Researcher: How does a nanobody grip a surface where charged helices sit beside greasy strands? The target is an ester cyclase from Sorangium.

Target: MVNVVAVDPIAPASAAASAAEAEREVVLTFYRAFSERRPELIDEAVTQDWEDIPLPPGHGRGPESVKPILRAFFEAFPDVHIAVLDILQEPGRVAVRSLLTGTHRGTFMGVAPTGKEISVACHDFHALQNGRIARTWHLEDWFTALAQIGAWPPAR

Starting nanobody: QVQLVESGGGLVQAGGSLRLACIASGRTFSDLFMAWFRQAPGKEREFVAAISSKKGSTYYGESVKGRFTISRDNAKNTVYLQMNRLKPEDTAVYFCAATYVSGRDPSRAKLYPFWGQGTQVTVSS

Co-folded model of the target and the binder:
Amino acid sequence: MVNVVAVDPIAPASAAASAAEAEREVVLTFYRAFSERRPELIDEAVTQDWEDIPLPPGHGRGPESVKPILRAFFEAFPDVHIAVLDILQEPGRVAVRSLLTGTHRGTFMGVAPTGKEISVACHDFHALQNGRIARTWHLEDWFTALAQIGAWPPAR
Amino acid sequence: QVQLVESGGGLVQAGGSLRLACIASGRTFSDLFMAWFRQAPGKEREFVAAISSKKGSTYYGESVKGRFTISRDNAKNTVYLQMNRLKPEDTAVYFCAATYVSGRDPSRAKLYPFWGQGTQVTVSS
Repeated sequence: MVNVVAVDPIAPASAAASAAEAEREVVLTFYRAFSERRPELIDEAVTQDWEDIPLPPGHGRGPESVKPILRAFFEAFPDVHIAVLDILQEPGRVAVRSLLTGTHRGTFMGVAPTGKEISVACHDFHALQNGRIARTWHLEDWFTALAQIGAWPPAR
Repeated sequence: QVQLVESGGGLVQAGGSLRLACIASGRTFSDLFMAWFRQAPGKEREFVAAISSKKGSTYYGESVKGRFTISRDNAKNTVYLQMNRLKPEDTAVYFCAATYVSGRDPSRAKLYPFWGQGTQVTVSS
């Protein structure tokens, strides 16, 4: 006996639009964790085995590995904000161009607070699984941040 | 990148009404927090109203609360500002602004990377 399940027709345009909207919402929650300074929002955005690439030395996968990094970053920049500038996507893949801003009010990369502002370009590529971010390839222009706070080039 | 275009400004007598509209480009409108700010000559930019993404919680500046209503139509990529009982003090250039991420206080202009060019509203005595 063959149980043939009818193959559903190609999803309607409105269903595809709703899926894309849901993926954007998950990815935007990731950036809200920074701008609201709520590390717990990462749990809503990423998978338990989320891979952040590059992975900081000494850190593992998943949302718990990044939260101490976020908390330290919020001490250095208590007014941090990430402005999302572009979103490009296809099913399961979301790329984001953003601008990170903040005022240098705590130790950052060994540099004592300067009171100066940073404005840092960020590029992220996310791969989603089961409605959450499973992998993130990321680059941030921290070199510009160090120059903006007067820490680059190093004093001789 | 999101582009915003305002319309509906003009000259109106005190006590009158105007409806501003702001149309956003692209397919991500439902994810945007939308806001109106205004700037009178010689004054700093002032928060007027905001509406959150999706169905939209609303926020109002104290000077306009009860007189102005912000709303959104996601099918038309449009946010509206209904301005009633207009006063000469409402005279300003009105700017539409948008952000994907508003933070905790949507009244802060620096949260909004996308801005329209503005539309003039003039309220005569």

Modeller: It must cover hydrophobic side chains while giving nearby charges partners. All structures and outcomes here are computed, not measured. Numbering runs sequentially along each chain, without an antibody scheme.

Researcher: Should D31K+Y100F+L111S+F114L be avoided? The binder's Asp31 pairs with target Arg24, Tyr100 rests on Leu28, Val84 and Ile87, Leu111 contacts His81, and Phe114 covers Leu85.

Modeller: Yes, predicted binding drops sharply, leaving no reliable pose. Lys31 may repel target Arg24, but no swap is isolated.

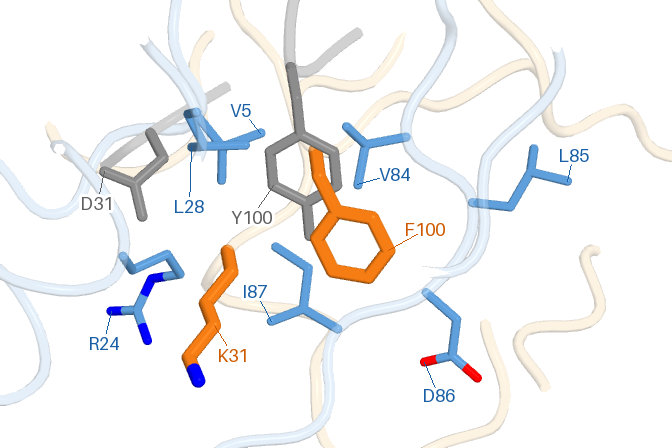
Y100F and D31K near target Arg24, Leu28 and Ile87, with old side chains gray, new ones orange and target residues blue. In every panel, a dashed line is a polar contact in that particular model; the text follows the consensus of the predictions, so the two can differ.

Researcher: Does binding get worse or better with R27L+Y100H? The binder's Arg27 grazes target Arg24, while Tyr100 covers the Leu28 patch.

Modeller: Much worse, most likely, with no dependable placement. Histidine, smaller and more polar, may cover that patch poorly.

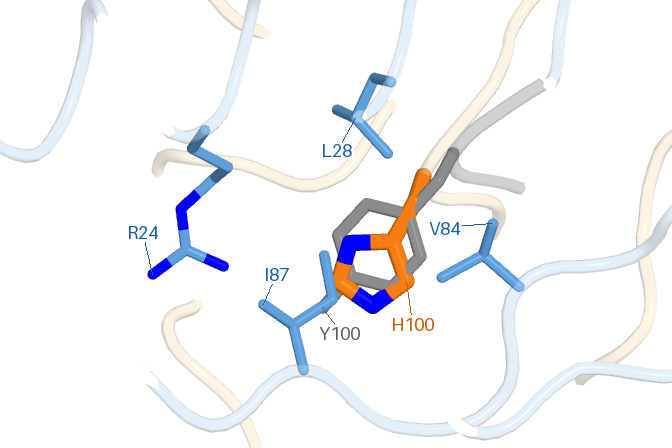
Y100H beside target Leu28, Val84 and Ile87.

Researcher: Does D31G+K54R+Y100K+L111Y hold the target more firmly? Besides the Arg24, Leu28 and His81 contacts, it alters binder Lys54's salt bridge to target Glu21.

Modeller: No, far less firmly, with no settled pose predicted. Putting lysine's charge on the hydrophobic patch is one plausible cost.

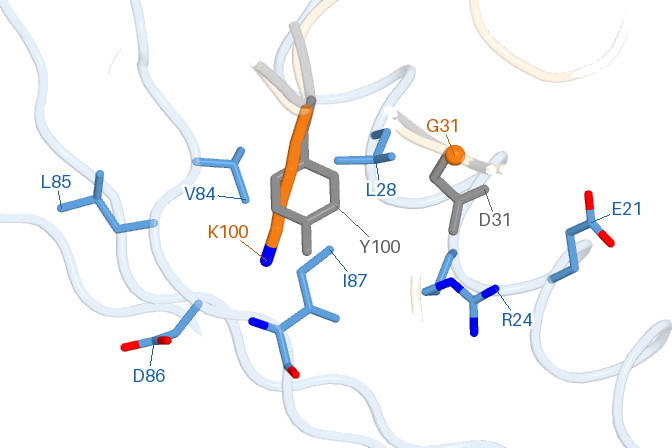
Y100K and D31G overlaid on the earlier pose, near target Arg24, Leu28 and Val84.

Researcher: Can K54R+R104I out-bind the start? The binder's Lys54 pairs with target Glu21, and Arg104 hydrogen-bonds to Glu36's backbone.

Modeller: No, it is predicted to fall far short, without a credible pose. Isoleucine's side chain cannot hydrogen-bond, and arginine may fit differently from lysine.

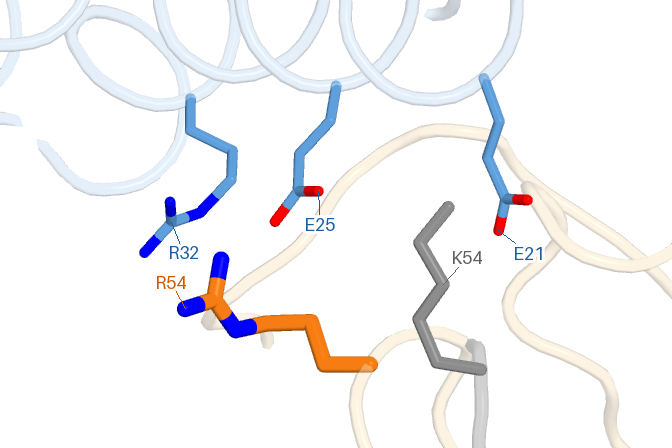
K54R overlaid on the earlier pose, near target Glu21 and Glu25.

Researcher: With D31S+L111R, should we expect improvement? The binder's Asp31 pairs with target Arg24 but lies near Glu21; Leu111's backbone bonds to His81.

Modeller: Yes, improvement is expected, making this the best design so far. Ser31 hydrogen-bonds to target Arg24 and Glu25, and Arg111 to His81. Binder Lys54 trades its Glu21 bridge for contact with Glu25. Neutral serine plausibly relieves acid repulsion, though either swap could be responsible.

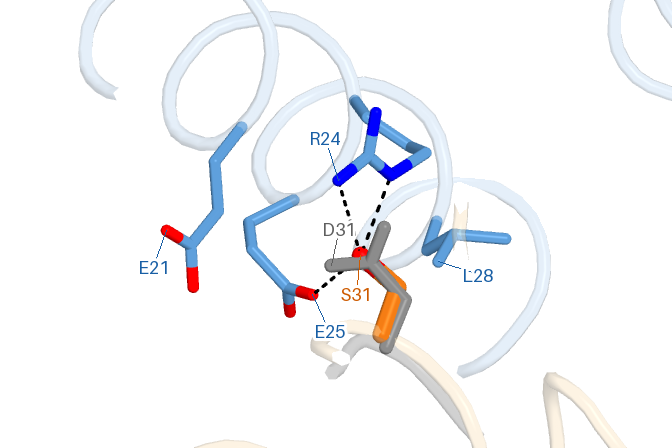
D31S among target Glu21, Arg24 and Glu25.

Researcher: Should S30A+V101G be avoided? The binder's Ser30 hydrogen-bonds to target Glu21 and Arg24; Val101 leans on Arg32 and His81.

Modeller: Not necessarily; it's predicted to be neutral, and isn't kept. Both replacements only brush the target, but binder Ser102 gains a hydrogen bond to Glu36, perhaps compensating.

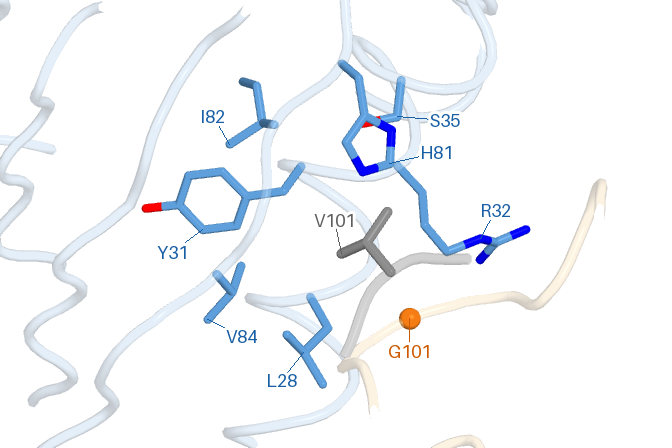
V101G near target Leu28, Arg32 and His81.

Researcher: Is Y100R+G103L worse or better? The binder's Tyr100 covers the hydrophobic patch, and Gly103 skims target Ser35, Glu36 and His81.

Modeller: Far worse, most likely, with no trustworthy pose. Burying arginine's charge could be costly, and leucine may crowd the loop.

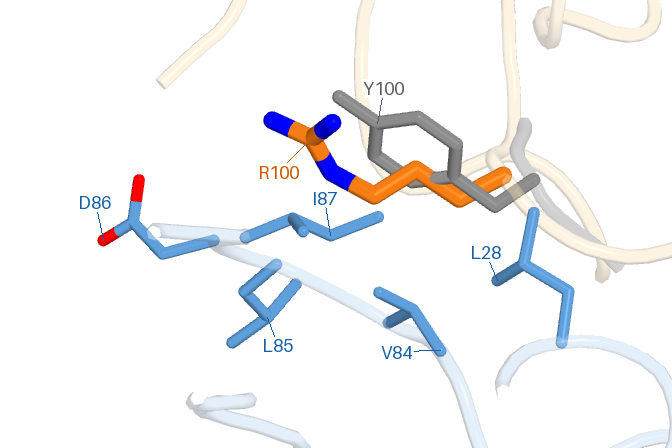
Y100R overlaid on the earlier pose, against target Leu28, Val84 and Ile87.

Researcher: I'm curious whether P113W+F114V grips more firmly. Both original binder residues lie on target Leu85.

Modeller: No, much less firmly in the prediction, which finds no convincing pose. Tryptophan may be too bulky, or the loop may need proline's rigidity.

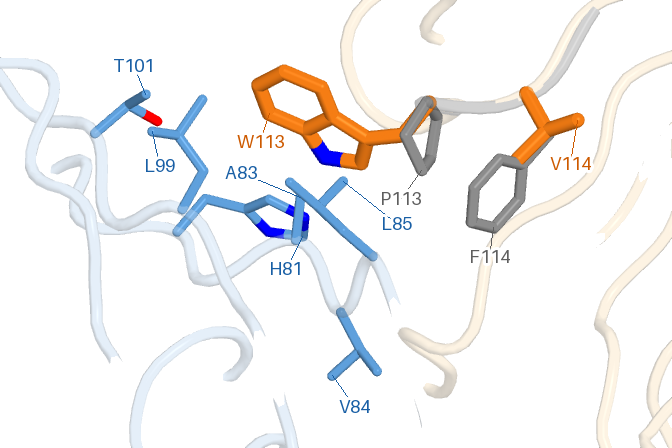
P113W and F114V overlaid on the earlier pose, near target Ala83 and Leu85.

Researcher: Can R104P+F114Y beat the best design so far? The binder's Arg104 touches target Glu36 and like-charged Arg38; Phe114 covers Leu85.

Modeller: No, it falls far short in the model, and the pose shifts. Tyr114 adds a hydrogen bond to target Leu85's backbone, while Pro104 makes only glancing contact. Proline may distort the loop.

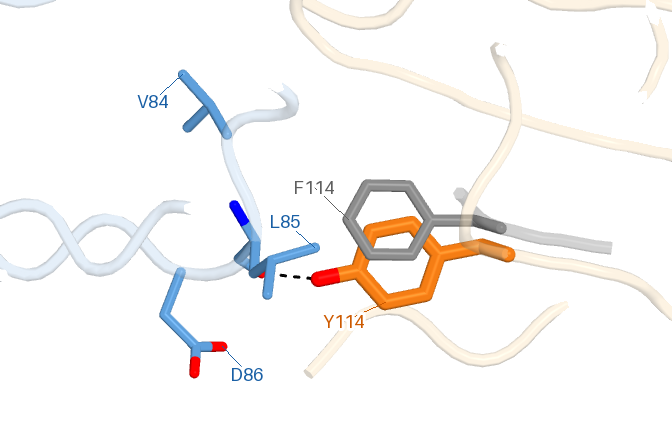
F114Y beside target Val84, Leu85 and Asp86.

Researcher: Should we expect gains from Y100W+P113F? The binder's Tyr100 sits on the target's Leu28 patch, and Pro113 on Leu85.

Modeller: No, expect a steep decline and no reliable pose. Larger rings may not fit, however hydrophobic.

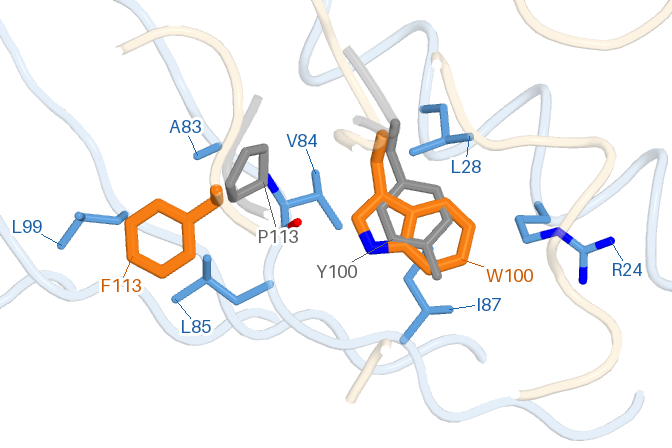
Y100W and P113F near target Leu28, Leu85 and Ile87.

Researcher: Should V101I+S102T+G103L+F114Y be avoided? The binder's Val101 contacts target Arg32 and His81, Ser102 and Gly103 graze His81, and Phe114 meets Leu85.

Modeller: Yes, predicted binding collapses, with no clear placement. Every swap adds bulk, so crowding is plausible.

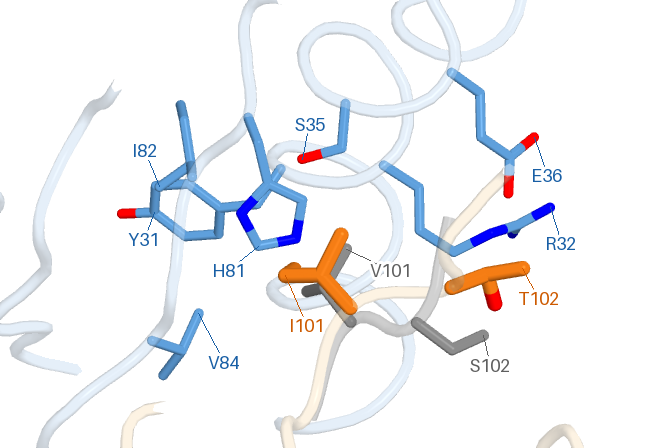
V101I and S102T near target Arg32, Ser35 and His81.

Researcher: Does R27Y+R104H make binding worse or better? The binder's Arg27 brushes target Arg24, and Arg104 lies against Glu36 and Arg38.

Modeller: Most likely neither, so it isn't kept. Tyr27 hydrogen-bonds to the backbone of target Ile87 and Gln89, and His104 to that of Glu36. These bonds may merely replace ones to water.

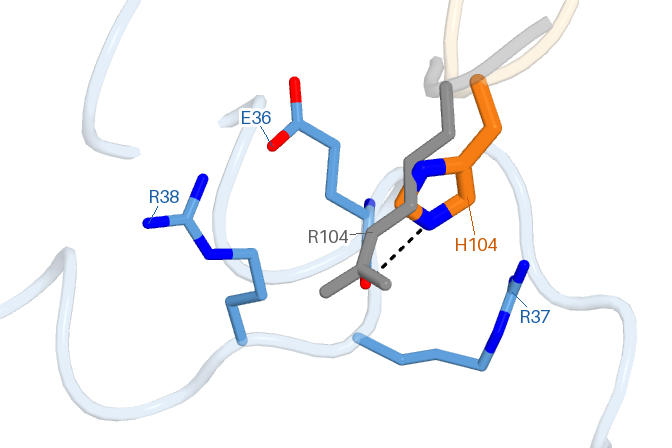
R104H beside target Glu36, Arg37 and Arg38.

Researcher: Does F33A+V101N leave the target more firmly bound? The binder's Phe33 has no lasting target contact; Val101 touches Arg32 and His81.

Modeller: Yes, more firmly by prediction, so both swaps carry forward. Ala33 makes no steady contact either, and Asn101 only skims target Arg32, Ser35, Glu36 and His81. The contacts don't explain the gain.

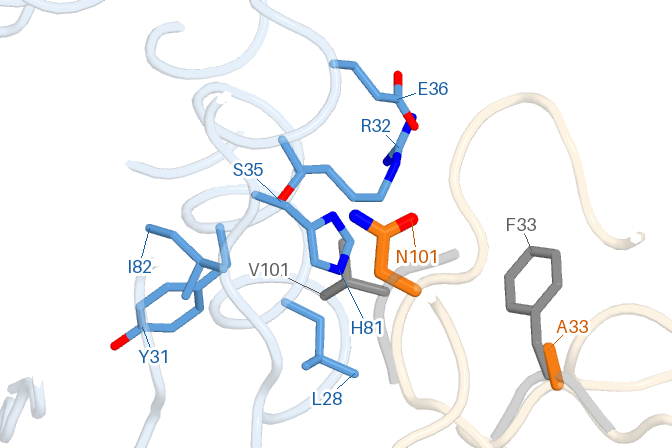
V101N and F33A, with target Arg32, Ser35, Glu36 and His81.

Researcher: Can S30R+S102P+P106I+F114L out-bind that design? The binder's Ser30 bonds to target Glu21 and Arg24, Phe114 covers Leu85, and Ser102 and Pro106 lack steady contacts.

Modeller: Yes, it is predicted to, becoming the best design so far. Arg30 forms a salt bridge with target Glu21, Leu114 just grazes Leu85, and binder Pro113 regains an earlier contact with Ala83. Pro102 and Ile106 make no lasting contact. Charge pairing may help, but it isn't isolated.

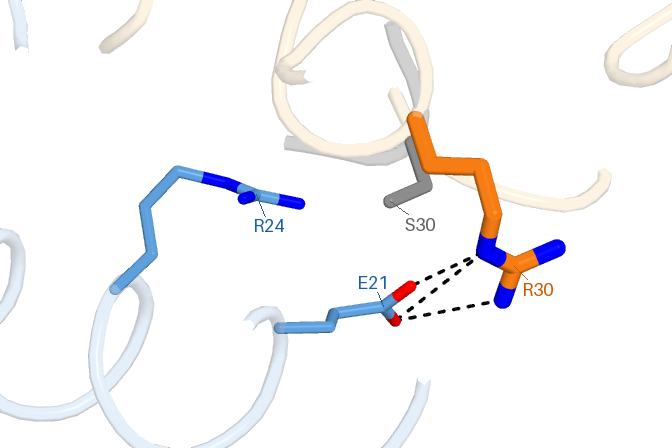
S30R beside target Glu21 and Arg24.

Researcher: Would P113Q+L114T improve the binder? Its Pro113 rests on target Ala83 and Leu85, which Leu114 also brushes.

Modeller: No, expect a decline. Gln113 keeps both contacts, but Thr114 loses touch. Polar side chains probably suit this greasy strand less well.

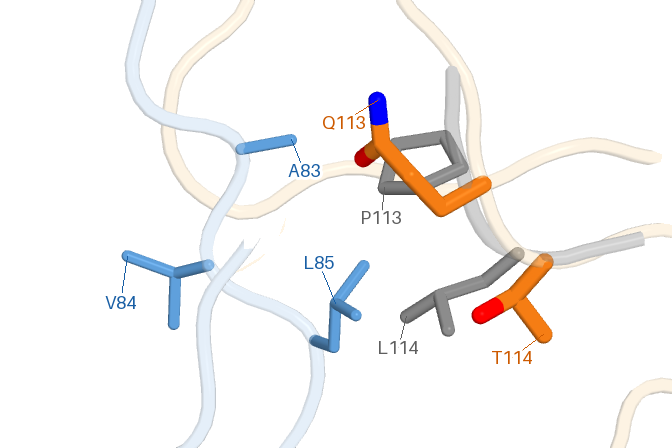
P113Q and L114T by target Ala83 and Leu85.

Researcher: Should T28K+K54R be avoided? The binder's Thr28 leans on target Arg24, and Lys54 now forms a salt bridge with Glu25.

Modeller: Yes, predicted binding drops steeply. Lys28 hydrogen-bonds to target Ile87's backbone, and binder Asn101 and Arg104 gain hydrogen bonds too. But Arg54 loses the bridge and Pro113 leaves Ala83. Those losses, or lysine's charge beside target Arg24, may outweigh the gains.

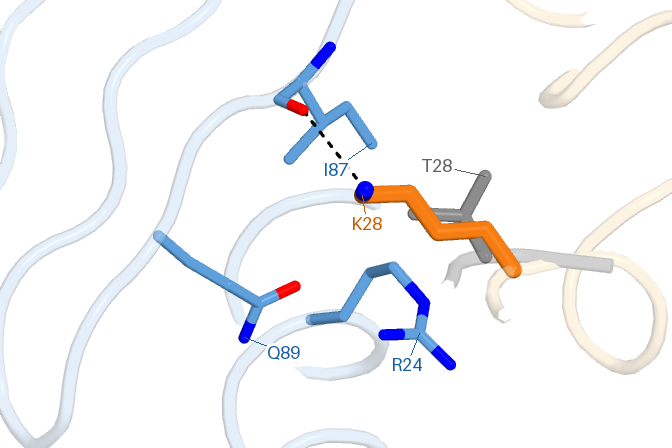
T28K near target Arg24, Ile87 and Gln89.

Researcher: Which design comes out on top, and what does this target want?

Modeller: The one carrying S30R+D31S+F33A+V101N+S102P+P106I+L111R+F114L, predicted to bind far better than the start, with a confidently modelled interface.

Final design: QVQLVESGGGLVQAGGSLRLACIASGRTFRSLAMAWFRQAPGKEREFVAAISSKKGSTYYGESVKGRFTISRDNAKNTVYLQMNRLKPEDTAVYFCAATYNPGRDISRAKRYPLWGQGTQVTVSS

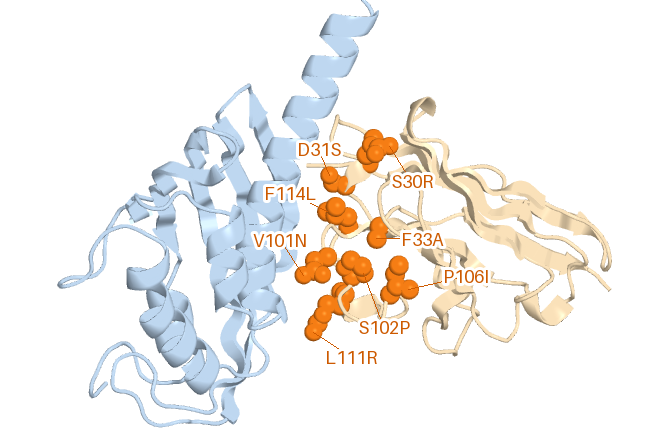
The final complex, target pale blue and binder pale orange, with side chains changed from the start as orange spheres.

Modeller: Along the target's helix, the predictions favor positive binder residues facing the acids, Arg30 at Glu21 and Lys54 at Glu25, with small, neutral Ser31 bonding to Arg24 and Glu25, and Thr28 resting on Arg24. On the hydrophobic surface, they favor binder Tyr100 over Leu28, Val84 and Ile87, and compact Pro113 over Ala83 and Leu85. At the edges, binder Arg111 lies against His81, and Gln1 bonds to Asp86 and Arg97.

They disfavor replacing binder Tyr100 or Pro113, arginine at 54, and leucine at 103, though these swaps always came with others. Extra hydrogen bonds are no guarantee of better predicted binding, so the safer course preserves the hydrophobic fit and the charge pairs.